# Edits to a minibinder against a LexA family protein

The target is a LexA family protein from Bacilli, possibly a single domain of it: MPTNIIYPLGDNFERISIPLIGEIACGDPITAEENIEGYVEEIFEKPVPKGNLFALRCKGKSMEPTIHDGSIVTIREQPTVEDGEIAAVLVDGNNEATLKRVKHQGNLIMLMPDNKEFDPIILDKDNPGRIVGKAVHVSWSIK

The starting binder has 92 residues: GKSILEKLADLLIEAVLKSSKFRSPLQQLSAYFIVYDLKSKAKKARLKGKPDENKLEDFEKELKEGLKKNGFDVEKDFQILMDEVEKIVKNQ

The target site spans strands and loops. It includes hydrophobic residues such as Ile21, Ile30, Phe54, Leu56, Leu90 and Val132, alongside polar Asn95, Glu96 and Arg130. The binder meets it mainly through helices 1 and 2.

Every structure and binding outcome here comes from prediction rather than experiment. Each candidate is built from and compared with the incumbent, the best design so far, which is initially the starting binder.

## L29W and F33S

Q: In binder helix 2, Leu29 contacts target Phe54, Leu90 and Val132, while Phe33 covers target Ile21, Gly22, Glu23 and Leu56. Assume L29W and F33S are introduced. Is binding predicted to drop?

A: Yes, it is predicted to drop sharply, and the incumbent stays. No reliable bound structure emerges. Tryptophan may crowd the interface while serine leaves hydrophobic surface uncovered, but their effects cannot be separated.

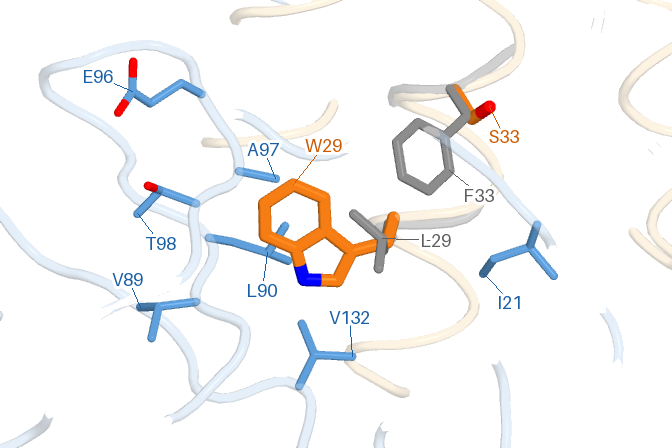
L29W and F33S overlaid on the earlier pose, with old side chains gray, new ones orange, and target residues including Ile21, Leu90 and Val132 blue. Only one of the repeated predictions is pictured each time, with dashes for its possible hydrogen bonds; a bond that most other predictions lack is treated as absent in the text.

## Q28S

Q: Binder Gln28, in helix 2, rests against target Leu90 and Arg130 and hydrogen-bonds to the latter. How does Q28S stack up against the incumbent on predicted binding?

A: Behind it, so Gln28 stays. The candidate's placement is uncertain. Serine is also polar, but probably too short to reproduce glutamine's packing and hydrogen bond.

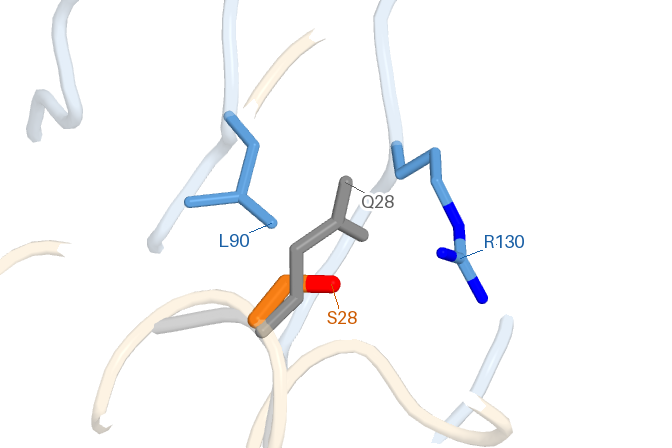
Q28S overlaid on the earlier pose beside target Leu90 and Arg130.

## L26V

Q: Binder Leu26, in helix 2, touches target Phe54, Glu77 and Val132. Does L26V improve or worsen predicted binding?

A: It worsens it and is discarded. The new contacts cannot be assigned with confidence. Valine is shorter and less suited to helices than leucine, so lost reach or helix stability could be responsible.

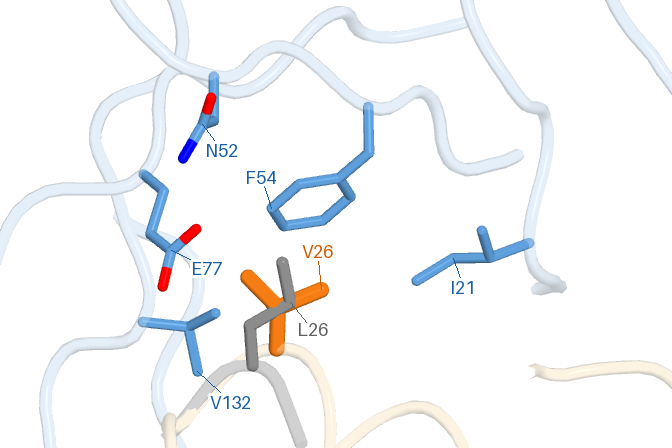
L26V with target Phe54, Glu77 and Val132.

## P25Y

Q: Binder Pro25, early in helix 2, sits against target Arg130 and Val132. Would P25Y be expected to bind any differently from the incumbent?

A: Yes, far more weakly in the prediction, so Pro25 remains. No convincing binding arrangement appears. Proline's compact ring may fit where tyrosine cannot, and its rigid backbone may help define the start of the helix.

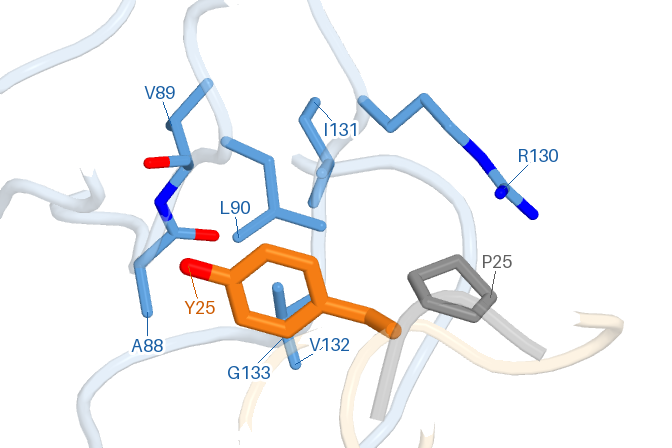
P25Y overlaid on the earlier pose near target Leu90, Arg130 and Val132.

## L17F

Q: Binder Leu17, in helix 1, contacts target Leu90 and Asn95. Is the L17F candidate predicted to hold onto the target as well as before?

A: Yes, and even better, making it the incumbent. Phe17 keeps both partners and adds target Val91, Asp92 and Glu96, although binder Ile13 loses contact with target Asn95. The broader ring probably covers this partly hydrophobic, partly polar surface more fully.

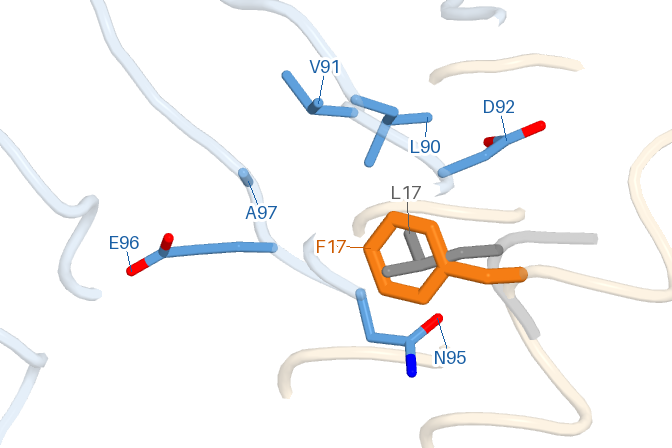
L17F with target Leu90, Val91, Asp92, Asn95 and Glu96.

## F33A and S40R

Q: In binder helix 2, Phe33 lies against target Ile21, Gly22, Glu23 and Leu56, while Ser40 grazes target Thr31 and Ala32. Would F33A with S40R make predicted binding worse or better?

A: Much worse, and neither edit is kept. The complex is too uncertain to interpret. Alanine plausibly gives up too much hydrophobic packing, though the long, charged arginine could also interfere.

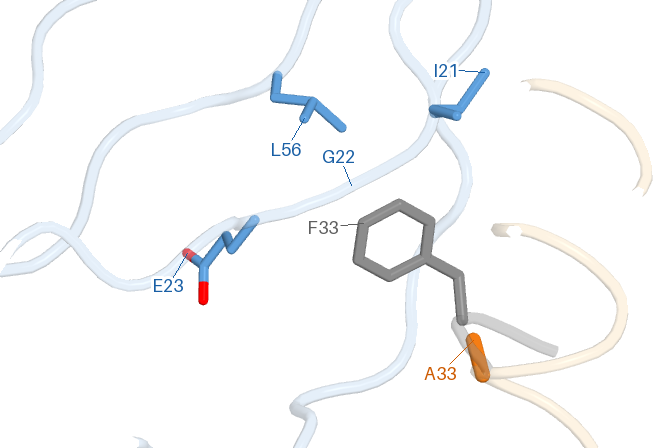
F33A with target Ile21, Gly22, Glu23 and Leu56.

## F17A and P25G

Q: Binder Phe17 spans target Leu90, Val91, Asp92, Asn95 and Glu96, and binder Pro25 meets target Arg130 and Val132. Suppose F17A and P25G are introduced. Is binding predicted to fall?

A: Yes, steeply, leaving the incumbent in place. The binder has no dependable position on the target. Both edits remove packing surface, and flexible glycine may loosen helix 2, so either could contribute.

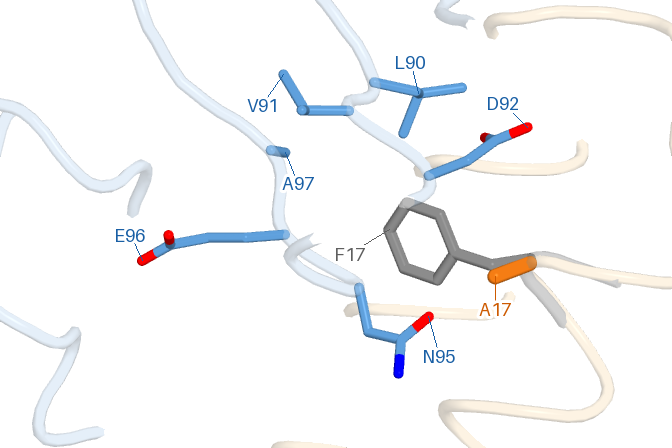
F17A overlaid on the earlier pose near target Leu90, Asn95 and Glu96.

## F17A and Q28F

Q: Binder Phe17 covers the target patch around Leu90 and Asn95. Binder Gln28 touches target Leu90 and hydrogen-bonds to target Arg130. How does F17A with Q28F compare with the incumbent on predicted binding?

A: It falls far behind and is set aside, without a trustworthy bound model. A ring at binder position 28 cannot supply glutamine's hydrogen bond and apparently does not compensate for the one removed at 17.

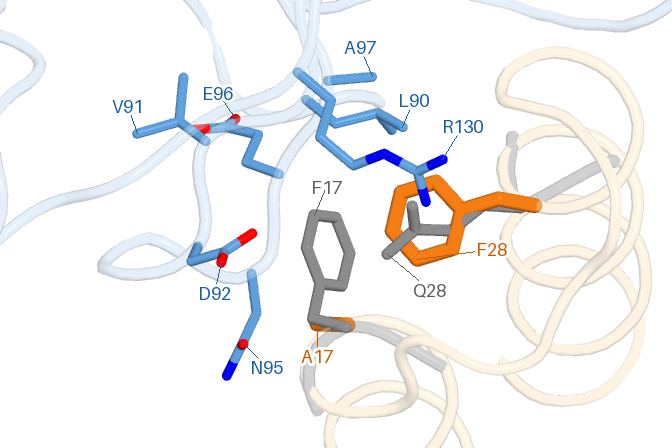
F17A and Q28F overlaid on the earlier pose near target Leu90, Asn95 and Arg130.

## S20W and P25Y

Q: Binder Ser20, in helix 1, has no consistent target contact, while binder Pro25 rests on target Arg130 and Val132. Do S20W and P25Y together improve or worsen modelled binding?

A: They worsen it greatly, and both are dropped. The contacts remain unresolved. P25Y is already very damaging alone in the starting binder, so this says little about tryptophan except that it offers no rescue.

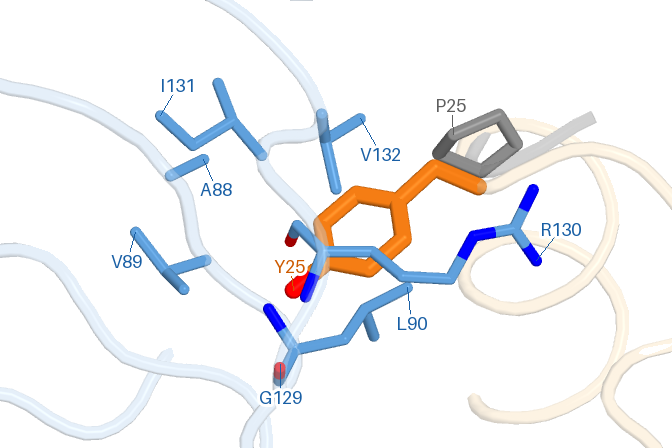
P25Y overlaid on the earlier pose beside target Gly129, Arg130 and Val132.

## R23I and L29T

Q: Binder loop residue Arg23 brushes target Arg130, and binder Leu29 nestles against target Phe54, Leu90 and Val132. Would R23I with L29T change predicted binding?

A: Yes, it becomes far weaker, and the incumbent stands. No clear docking arrangement emerges. Small, polar threonine seems poorly matched to this hydrophobic patch, although the loop edit may share the blame.

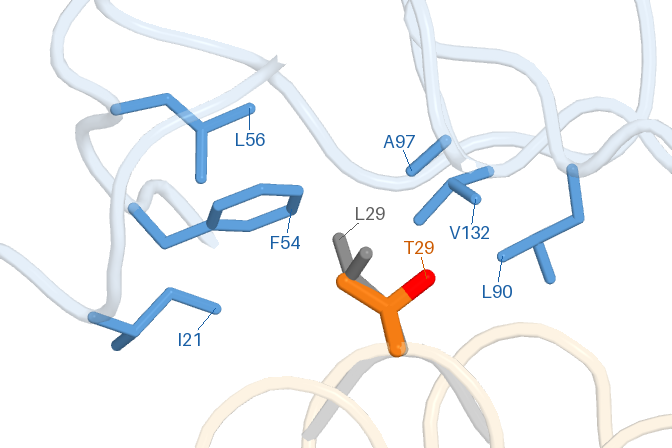
L29T overlaid on the earlier pose among target Phe54, Leu90 and Val132.

## R23F

Q: Binder Arg23, between helices 1 and 2, makes only glancing contact with target Arg130. Is the R23F candidate expected to hold on as well as the incumbent?

A: Yes, and better, so R23F is carried forward with L17F. Phe23 makes a backbone hydrogen bond to target Arg130, which binder Ser20 now also touches. Removing a positive charge near that arginine, or reshaping the loop, may allow a closer approach. The ring itself shows no target packing.

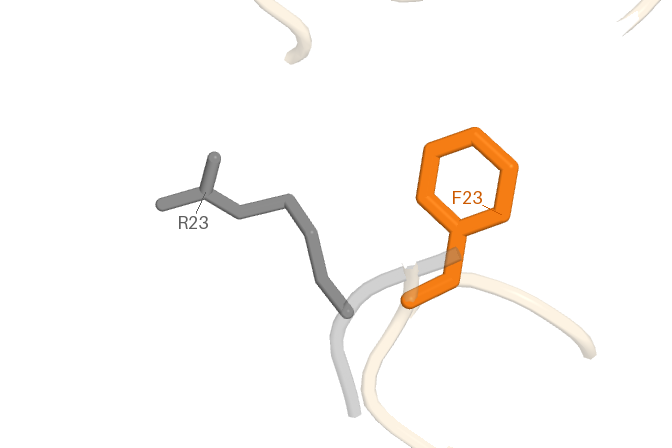
R23F, with no target residue close enough to be drawn.

## F17R

Q: Binder Phe17 lies across target Leu90, Val91, Asp92, Asn95 and Glu96. Hypothetically, would F17R make computed binding worse or better?

A: Far worse, so Phe17 stays. Arginine's contacts cannot be established. Despite the two acidic target residues, this patch seems to favor hydrophobic coverage over a complementary charge that is costly to remove from water.

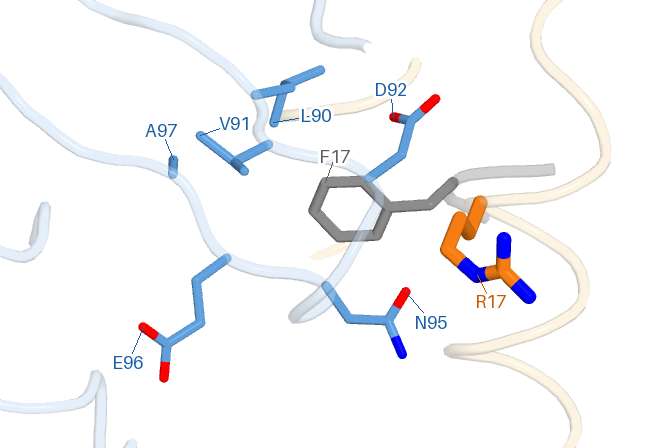
F17R with target Leu90, Asp92, Asn95 and Glu96.

## L29F and D37R

Q: In binder helix 2, Leu29 contacts target Phe54, Leu90 and Val132, while Asp37 just reaches target Ala32. Assume L29F and D37R are introduced. Is binding predicted to drop?

A: No, it is predicted to rise, and both edits enter the incumbent. Binder Phe29 contacts target Ile21, Leu56, Leu90 and Ala97. Binder Arg37 rests on target Ala32 and forms a salt bridge with target Glu37. Meanwhile, binder Phe33 trades target Ile21 and Leu56 for Ile30 and Ala32. Fuller hydrophobic packing, better charge pairing or both could explain the gain.

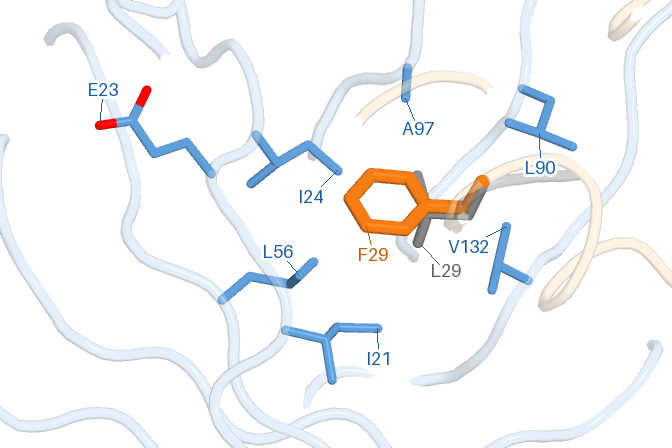
L29F with target Ile21, Leu56, Leu90 and Ala97.

## F17L and K69G

Q: Binder Phe17 still covers target Leu90, Val91, Asp92, Asn95 and Glu96. Binder Lys69, in helix 3, skims target Glu37. Where does F17L with K69G stand against the incumbent on predicted binding?

A: Far behind, so neither is retained. Leu17 loses target Val91 and Glu96, and Gly69 makes no lasting target contact. Binder Leu26 also loses target Val132, and binder Arg37 its salt bridge. Reversing L17F probably costs packing, while glycine may destabilize helix 3.

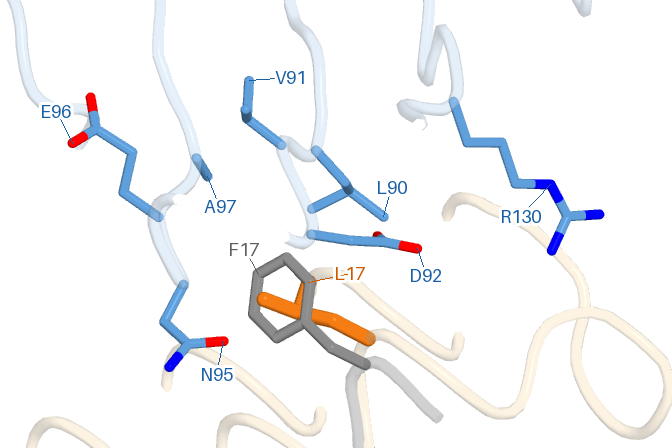
F17L with target Leu90, Val91, Asn95 and Glu96.

## Y36K

Q: Binder Tyr36, in helix 2, leans on target Ile30. Is Y36K predicted to improve or worsen binding?

A: To worsen it, so Tyr36 remains. Lys36 only grazes target Pro29, Glu33 and Glu96. Binder Phe29 gains target Ile24, Phe54 and Ala88, but binder Ser20, Leu26 and Phe33 lose target Arg130, Val132 and Ile30, respectively. Flexible, charged lysine probably covers target Ile30 less well than a ring does, letting the interface shift.

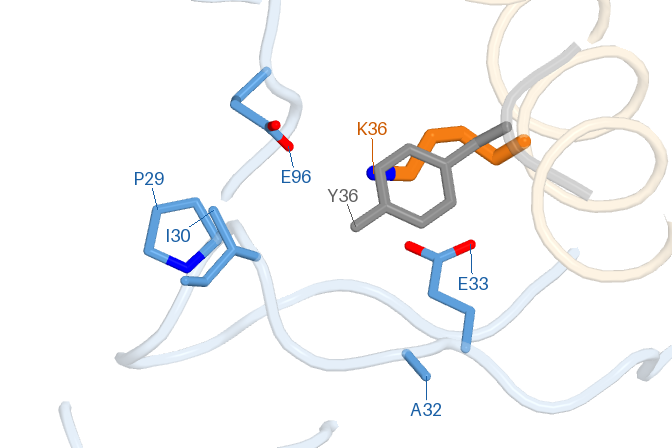
Y36K with target Pro29, Ile30, Glu33 and Glu96.

## F17E and Q28L

Q: Binder Phe17 contacts the target patch containing Leu90, Asp92 and Glu96. Binder Gln28 touches target Leu90 and hydrogen-bonds to target Arg130. Would F17E with Q28L leave modelled binding any different?

A: Yes, much weaker, and the incumbent is unchanged. No credible complex results. Glutamate may be repelled by the acidic target residues, and leucine's side chain cannot hydrogen-bond, but neither effect is isolated.

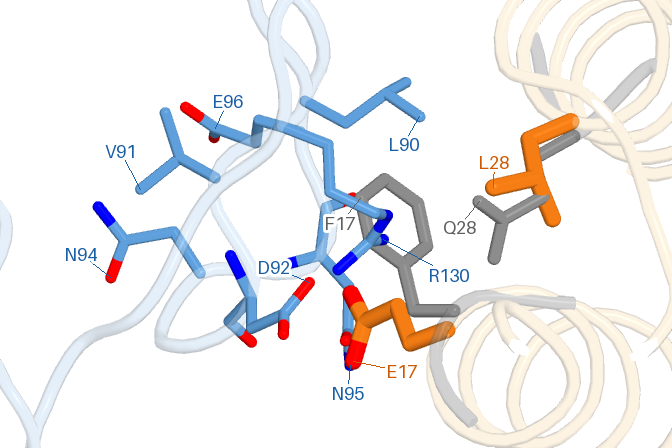
F17E and Q28L overlaid on the earlier pose near target Asp92, Glu96 and Arg130.

## S30K and F33L

Q: In binder helix 2, Ser30 lightly touches target Ile21, while Phe33 now contacts target Gly22, Glu23, Ile30, Ala32 and Ile36. With S30K and F33L, is the binder predicted to hold on as well as before?

A: Yes, and better still, so this candidate becomes the incumbent. Binder Lys30 and Leu33 both settle against target Ile21, while the ring's former contacts disappear. Lysine's long hydrocarbon stem may add packing, and leucine may fit better beside binder Phe29. The contacts do not fully explain the gain, and neither edit can take sole credit.

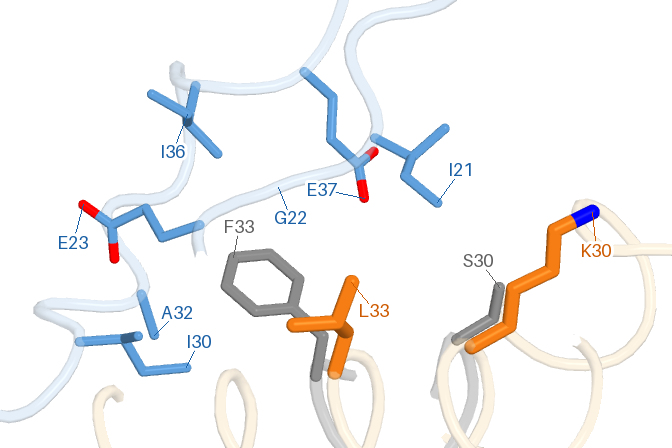
S30K and F33L with target Ile21, Gly22, Glu23 and Ile30.

## The resulting design

The best design overall carries L17F, R23F, L29F, S30K, F33L and D37R, and is predicted to bind far better than the start.

Its sequence is: GKSILEKLADLLIEAVFKSSKFFSPLQQFKAYLIVYRLKSKAKKARLKGKPDENKLEDFEKELKEGLKKNGFDVEKDFQILMDEVEKIVKNQ

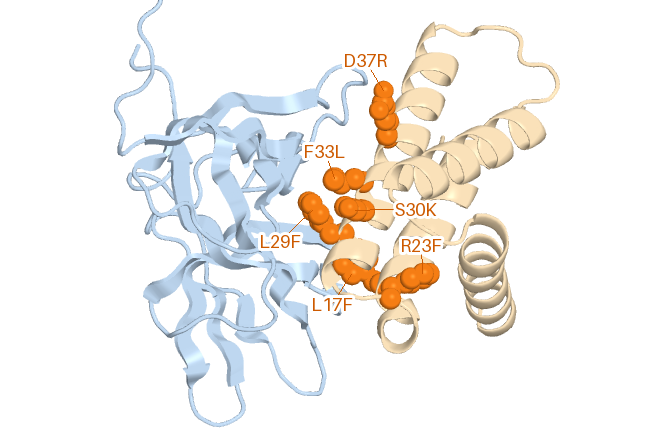
The whole final complex, with the target pale blue, the binder pale orange, and side chains that differ from the start as orange spheres.

## What this target wants from a binder

The predictions favor a largely hydrophobic face on binder helix 2. Compact Pro25 meets target Arg130 and Val132, Leu26 reaches target Phe54, and Phe29 fills the target patch around Ile21, Leu56 and Leu90. Binder position 33 appears to need a sizeable hydrophobic side chain, with leucine serving alongside Phe29 and Lys30. Binder Tyr36 and Tyr32 cover target Ile30, though Tyr32 is never varied. On helix 1, Phe17 is favored against target Leu90 and Asn95.

Polar contacts frame this face. Target Arg130 hydrogen-bonds with binder Gln28 and the backbone of binder Ser20 and Phe23. In the final model, binder Arg37 and Ser40 hydrogen-bond to the target backbone at Glu34 and Thr31, respectively, and the earlier Arg37 salt bridge is absent.

In the binder, the predictions disfavor arginine at 17, lysine at 36, tyrosine at 25, and the shorter valine and serine at 26 and 28, respectively. They also suggest avoiding alanine or glutamate at 17, tryptophan or threonine at 29, and very small residues at 33, though that evidence comes only from paired edits.